Side-chain changes in a minibinder for an Fe-S cluster protector protein

The starting design is a 71-residue minibinder that rests its first and third helices against an Fe-S cluster protector protein from the Terrabacteria group. Every structure and every verdict on binding described here comes from computation, and none from experiment.

Target sequence, possibly one domain of the protein: MATIVCNRCHRRRKPLAEPPAGGDLGKAIVEHVCPACWDEWREMSARLINHYGLNLGLPDHRRELRRAMKEFLGLEE

Starting binder sequence: SIVARYILRILNIFGFLEKNLPKKKAKRYEKKVKKVIKKAKKKPKAAIKSLRELISILNKEAIEADWKNLQ

The binder's third helix supplies most of the interface. Its Asn59 hydrogen-bonds to the backbone of a target loop at Leu54 and Leu56, Ile63 lies against the target's Leu56 and Leu65, and Trp67 occupies a largely nonpolar site that includes the target's Trp38, Trp41 and Met69. Glu64 forms a salt bridge with the target's Arg42, as Asp66 does with its Arg62 and Arg66. Just beyond the helix, Leu70 meets the target around Gly22 and Leu25. From the binder's first helix, Arg9 and Asn12 reach the target between Gly53 and Gly57, while Phe16 leans on the target's Arg62. Each candidate is made from the best design so far, the incumbent, and compared with it.

With N12E, in the first helix, the predicted association of binder and target seems to improve. Asn12 hydrogen-bonds to the target's Asn55 and touches its Gly57, whereas glutamate keeps the bond and gives up the other contact. A carboxylate may be a better acceptor for the asparagine amide, but the contacts alone do not explain the gain. This candidate becomes the incumbent.

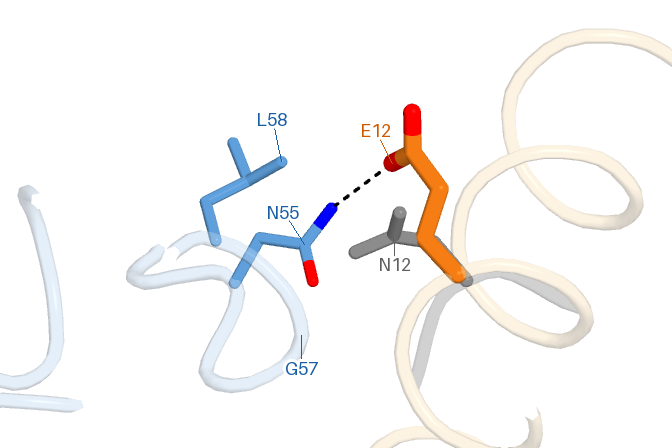
N12E is shown near the target's Asn55, Gly57 and Leu58, with the old side chain gray, the new one orange and target residues blue. Throughout, dashed lines are the polar contacts of just the one model drawn; only those that persist from model to model count as bonds in the text.

The next change is N59M, in the third helix, and its computed effect on binding is strongly unfavorable. Asn59 lies against the target's Ile49 and Leu56 while bonding to the backbone of its Leu54 and Leu56. With methionine, the binder cannot be placed on the target with confidence. The longer side chain has no amide, so the loss of those hydrogen bonds is a plausible cause.

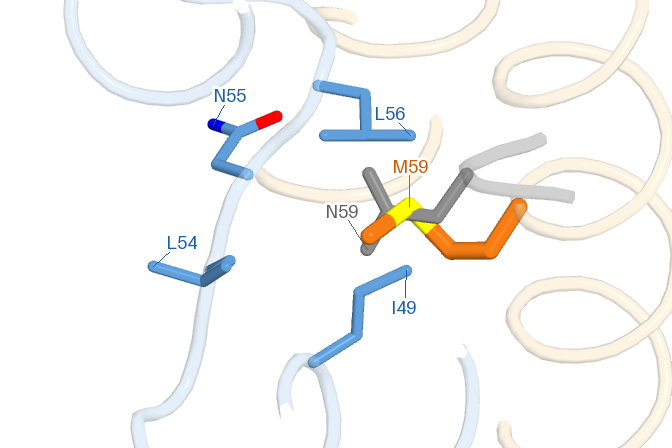
N59M is shown with the target's Ile49, Leu54, Asn55 and Leu56.

In terms of predicted binding, E12D+D66F is a long step backward from the incumbent. The first change shortens the side chain that reaches the target's Asn55, and the second removes the third-helix carboxylate that pairs with the target's Arg62 and Arg66. No reliable model of the complex emerges. Losing the salt bridges could well be costly, although the pairing leaves the share of each change unknown.

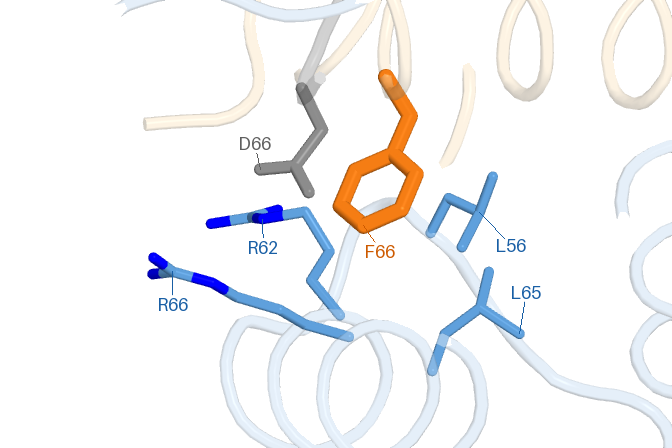
D66F is shown among the target's Leu56, Arg62, Leu65 and Arg66.

With R9D+W67L, the modelled association seems to improve greatly. In the incumbent, Arg9 only grazes the target's Gly53 and Asn55, whereas aspartate forms a hydrogen bond with Asn55. Leu67 retains the tryptophan's contacts with the target's Ala21, Trp38 and Met69, along with the main-chain bond to its Gly22, and trades the target's Trp41 for Arg66. Elsewhere, the binder's Glu12 exchanges its hydrogen bond for packing along the target's Asn55, Gly57 and Leu58, and the binder's Leu70 loses a main-chain bond to the target's Gly23. Aspartate may suit the loop better, and leucine may fit its site more easily, but neither can be credited alone. Both are carried forward with N12E.

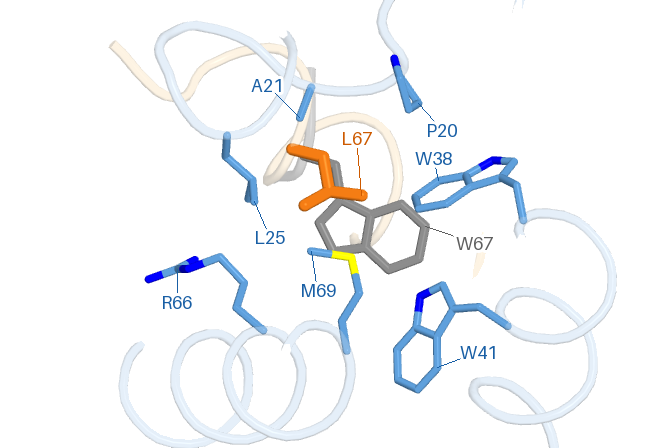
W67L is shown with target residues including Ala21, Trp38, Trp41, Arg66 and Met69.

For D9S+K68Y, the predicted effect on binding is unfavorable. Serine loses the aspartate's hydrogen bond and scarcely reaches the target's Asn55, to which the binder's Glu12 now bonds at the expense of some packing. In the third helix, Tyr68 keeps the lysine's contact with the target's Pro20, adds its Ala21 and bonds to the backbone of its Pro19, while the binder's Leu67 parts from the target's Arg66. The new contacts apparently do not repay the losses.

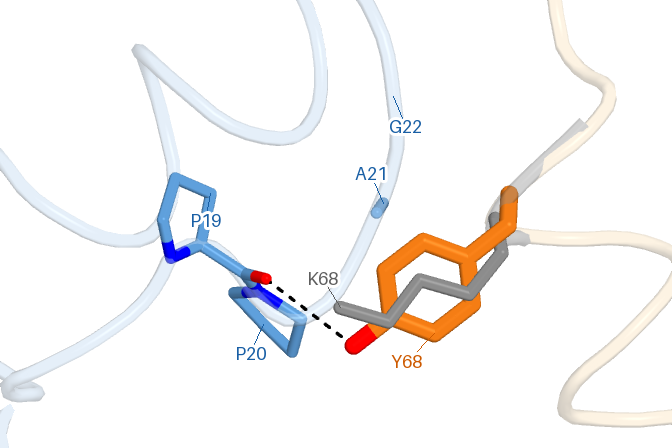
K68Y is shown beside the target loop from Pro19 to Gly22.

As to computed binding, E12N+D66L falls far behind the incumbent. It restores the starting asparagine where Glu12 lies along the target's Asn55, Gly57 and Leu58, and replaces the acid facing the target's Arg62 and Arg66 with a hydrocarbon. The binder's position becomes uncertain. This echoes the earlier nonpolar replacement of Asp66, though position 12 again changes at the same time.

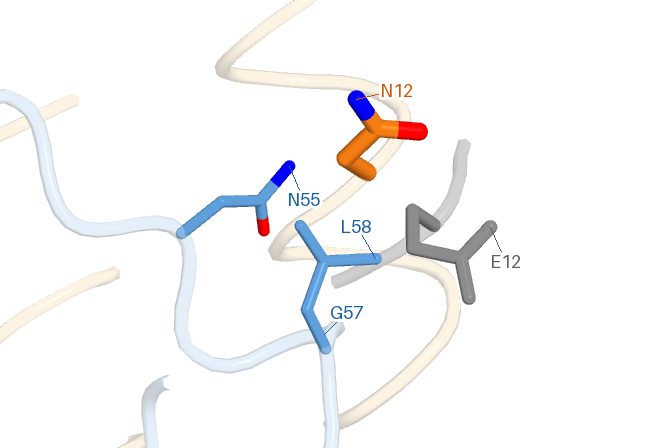
E12N is shown with the target's Asn55, Gly57 and Leu58.

With I13T, in the first helix, the predicted association seems to deteriorate. Isoleucine and threonine both merely skim the target from Asn55 to Gly57, and the differences appear in the binder's third helix. There Asn59 loses its bonds to the target's backbone and Ile63 leaves the target's Ile49, although Ala62 gains a contact with the target's Leu56. Ile13 may therefore act indirectly, by helping to hold the binder's helices in position.

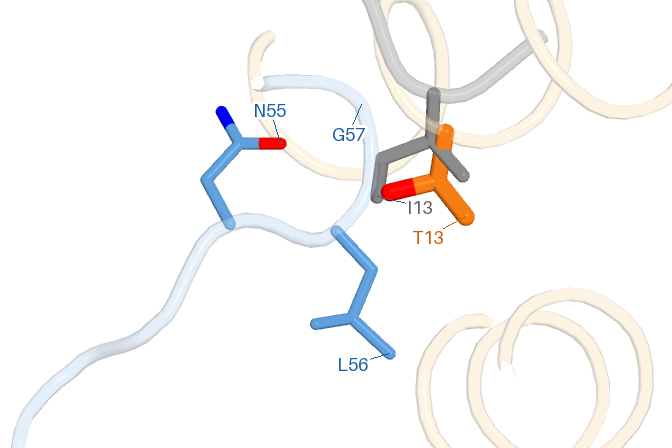
I13T is shown next to the target's Asn55, Leu56 and Gly57.

The charge reversal D9K has an unfavorable effect on modelled binding. Lysine touches the target's Asn55 without the aspartate's hydrogen bond. The binder's Glu12 bonds to that residue instead and gives up its packing along the loop. Much the same rearrangement accompanies Ser9, which suggests that an aspartate at position 9 engages the target's asparagine and frees the glutamate to lie against the surface.

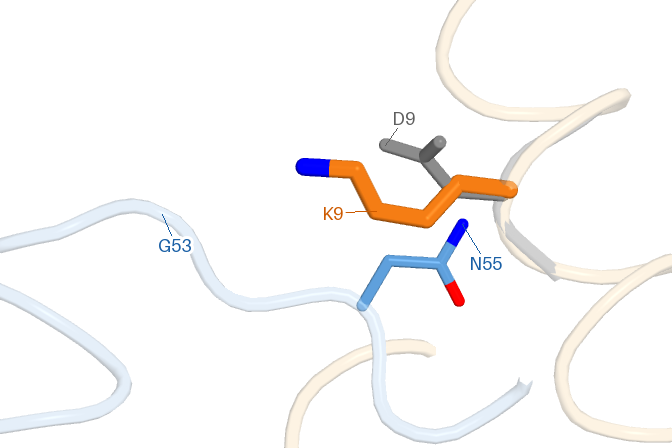
D9K is shown with the target's Gly53 and Asn55.

In terms of expected binding, L67A is a large step backward. Leu67 reaches the target's Ala21, Trp38, Arg66 and Met69, while the alanine candidate yields no dependable bound arrangement. A methyl group is probably too small to fill this site, so the earlier move from tryptophan to leucine does not imply that smaller is always better.

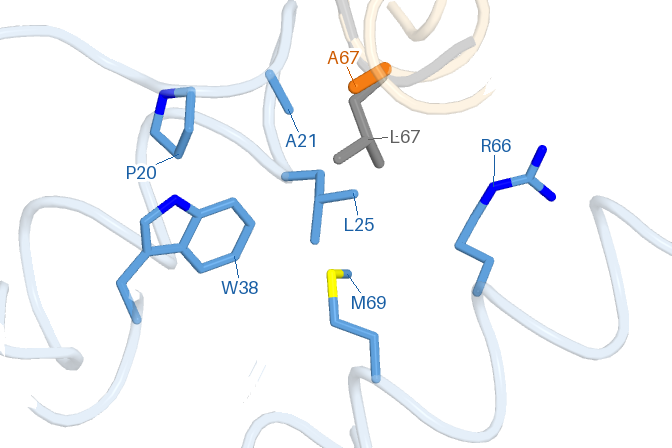
L67A is shown amid target residues including Ala21, Trp38, Arg66 and Met69.

With N59V, the computed association seems to deteriorate sharply. Valine is close to asparagine in size, but its side chain cannot bond to the backbone of the target's Leu54 and Leu56, and the complex is not modelled with confidence. Since a short and a long nonpolar residue fare alike here, the amide is probably what matters.

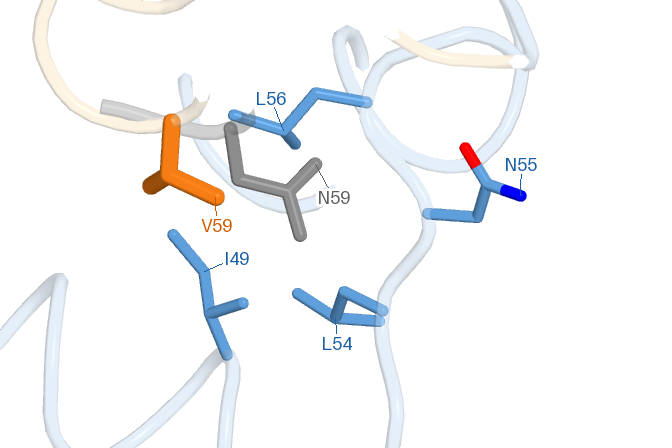
N59V is shown against the target's Ile49, Leu54, Asn55 and Leu56.

For D66E+L70V, the predicted effect on binding is strongly unfavorable. Glu66 preserves the salt bridges to the target's Arg62 and Arg66. Val70, in the binder's tail, still meets the target's Leu25 but touches its Gly22 in place of Arg66. The binder's Leu67 also loses that arginine, and its Lys68 loses the target's Pro20. A longer acid, a shorter nonpolar group or both may loosen this end of the interface, even with the charge pairing intact.

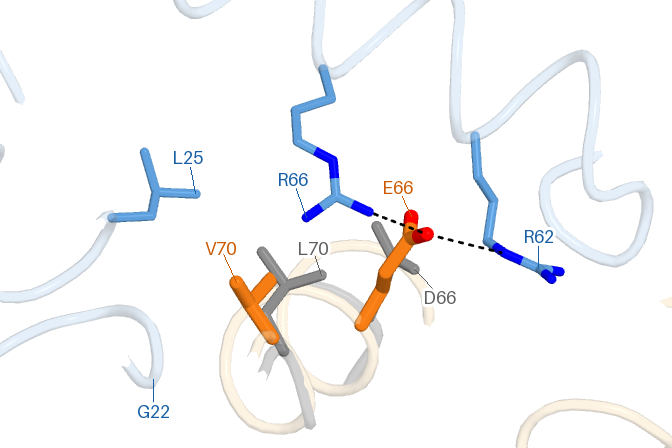
D66E+L70V is shown with the target's Gly22, Leu25, Arg62 and Arg66.

Judged by modelled binding, L67R is a major setback. Arginine keeps the contacts with the target's Ala21, Gly22 and Trp38 and adds a bond to the backbone of its Pro20, but it misses the target's Met69 and Arg66. The binder's Lys68 also leaves that proline, while its Ala62 meets the target's Leu56. A positive charge in a mostly nonpolar site, close to a target arginine, probably costs more than the new hydrogen bond returns.

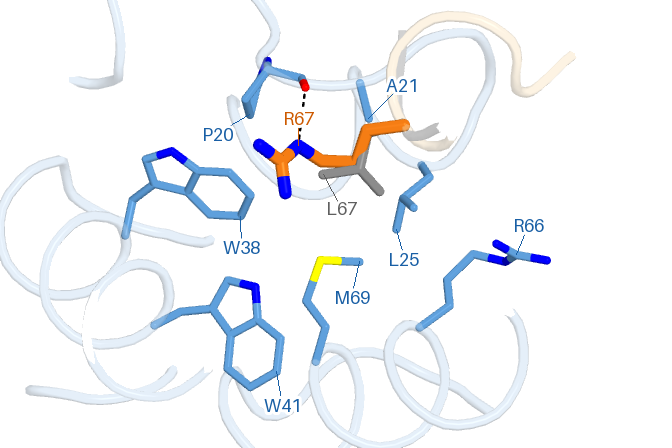
L67R is shown with target residues including Pro20, Ala21, Trp38, Arg66 and Met69.

With F16K+Q71Y, the predicted association seems to weaken greatly. In the incumbent, Phe16 rests on the target's Arg62, and the terminal Gln71 only brushes the target from Gly22 to Asp24. The candidate has no trustworthy placement to compare. Putting a cation where an aromatic ring meets an arginine is a plausible liability, but a contribution from the tyrosine cannot be excluded.

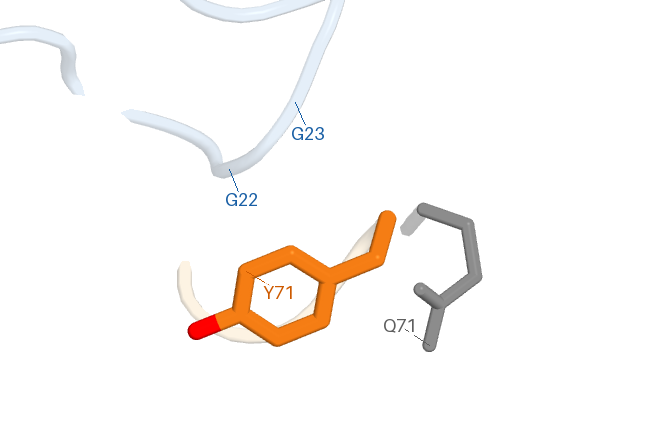
Q71Y is shown near the target's Gly22 and Gly23.

The change I63M, in the third helix, has a favorable effect on computed binding. Isoleucine touches the target's Ile49, Leu56 and Leu65. Methionine retains only the last of these and reaches the target's Ser45, while the binder's Ala62 takes up the contact with Leu56. The flexible, unbranched chain may fit better between the target's helices. This candidate becomes the incumbent, adding I63M to R9D+N12E+W67L.

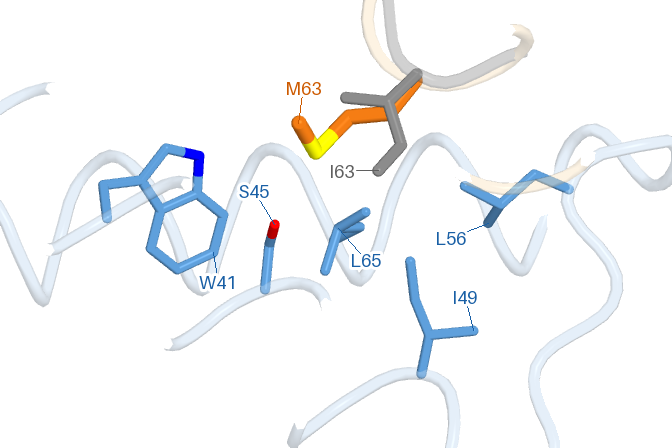
I63M is shown among the target's Trp41, Ser45, Ile49, Leu56 and Leu65.

In terms of predicted binding, F16V is a long step back from this incumbent. Valine touches the target's Gly57 instead of its Arg62. The binder's Glu12 shifts from packing against the target's Asn55 to bonding with it, and the target's Leu56 now meets the binder's Met63 rather than Ala62. Because position 16 changes alone here, the result points to the phenylalanine itself, whose broad ring presumably covers the arginine as valine cannot.

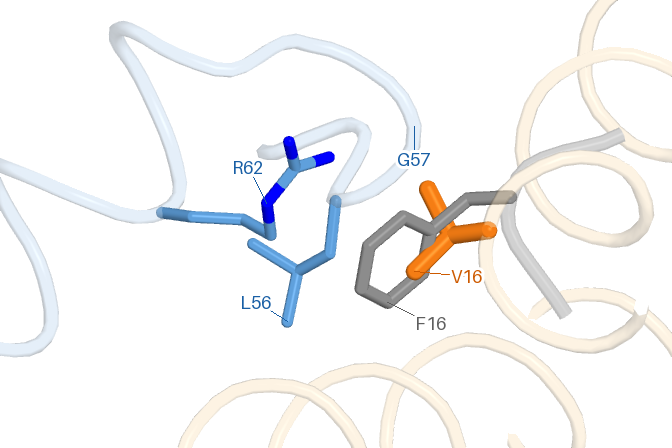
F16V is shown with the target's Leu56, Gly57 and Arg62.

With K68F, the modelled association seems to deteriorate. In this incumbent, Lys68 lies on the target's Pro20 and bonds to the backbone of its Pro19. Phenylalanine extends the packing to the target's Ala21 but cannot make that bond. Either the lost bond or the lost charge may matter. The earlier Tyr68 candidate makes such a bond and still falls short, though it also carries D9S.

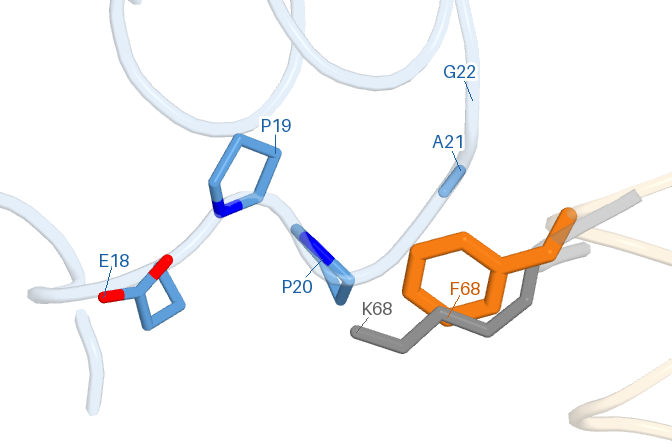
K68F is shown along the target loop from Glu18 to Gly22.

The best design of the series is therefore R9D+N12E+I63M+W67L. It ranks far above the start in predicted binding, and its interface is modelled with confidence.

Final binder sequence: SIVARYILDILEIFGFLEKNLPKKKAKRYEKKVKKVIKKAKKKPKAAIKSLRELISILNKEAMEADLKNLQ

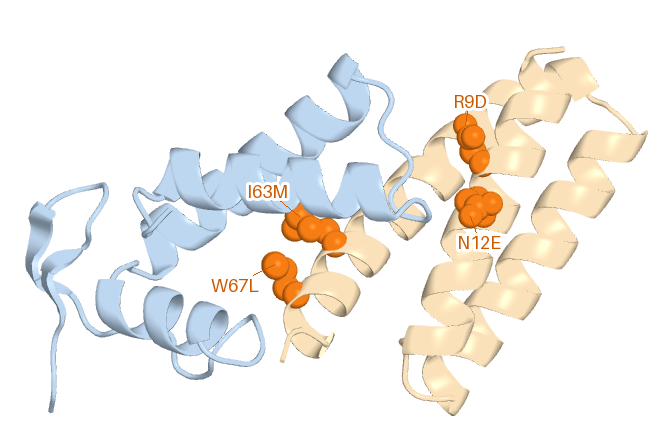
The whole final complex is shown with the target pale blue, the binder pale orange and the side chains that differ from the start as orange spheres.

The predictions favor a binder whose third helix combines well-placed polar groups with medium-sized nonpolar ones. Asparagine at 59 meets the target's loop backbone, methionine at 63 reaches its Ser45 and Leu65, and leucine at 67 fills the site by its Trp38 and Met69. Aspartate at 66 faces the target's Arg62 and Arg66, with leucine at 70 nearby, although the evidence for both comes from paired changes. Lysine is preferred to phenylalanine at 68. On the first helix, the favored set is aspartate at 9 and glutamate at 12 around the target's Asn55, isoleucine in support at 13, and phenylalanine at 16 against the target's Arg62.

The same predictions argue against nonpolar residues at binder position 59, a very small or positively charged residue at 67, lysine at 9, threonine at 13, loss of the ring at 16 and, less certainly, loss of the acid at 66. An added contact is not in itself a gain on this surface, and each change has to be weighed together with what it disturbs nearby.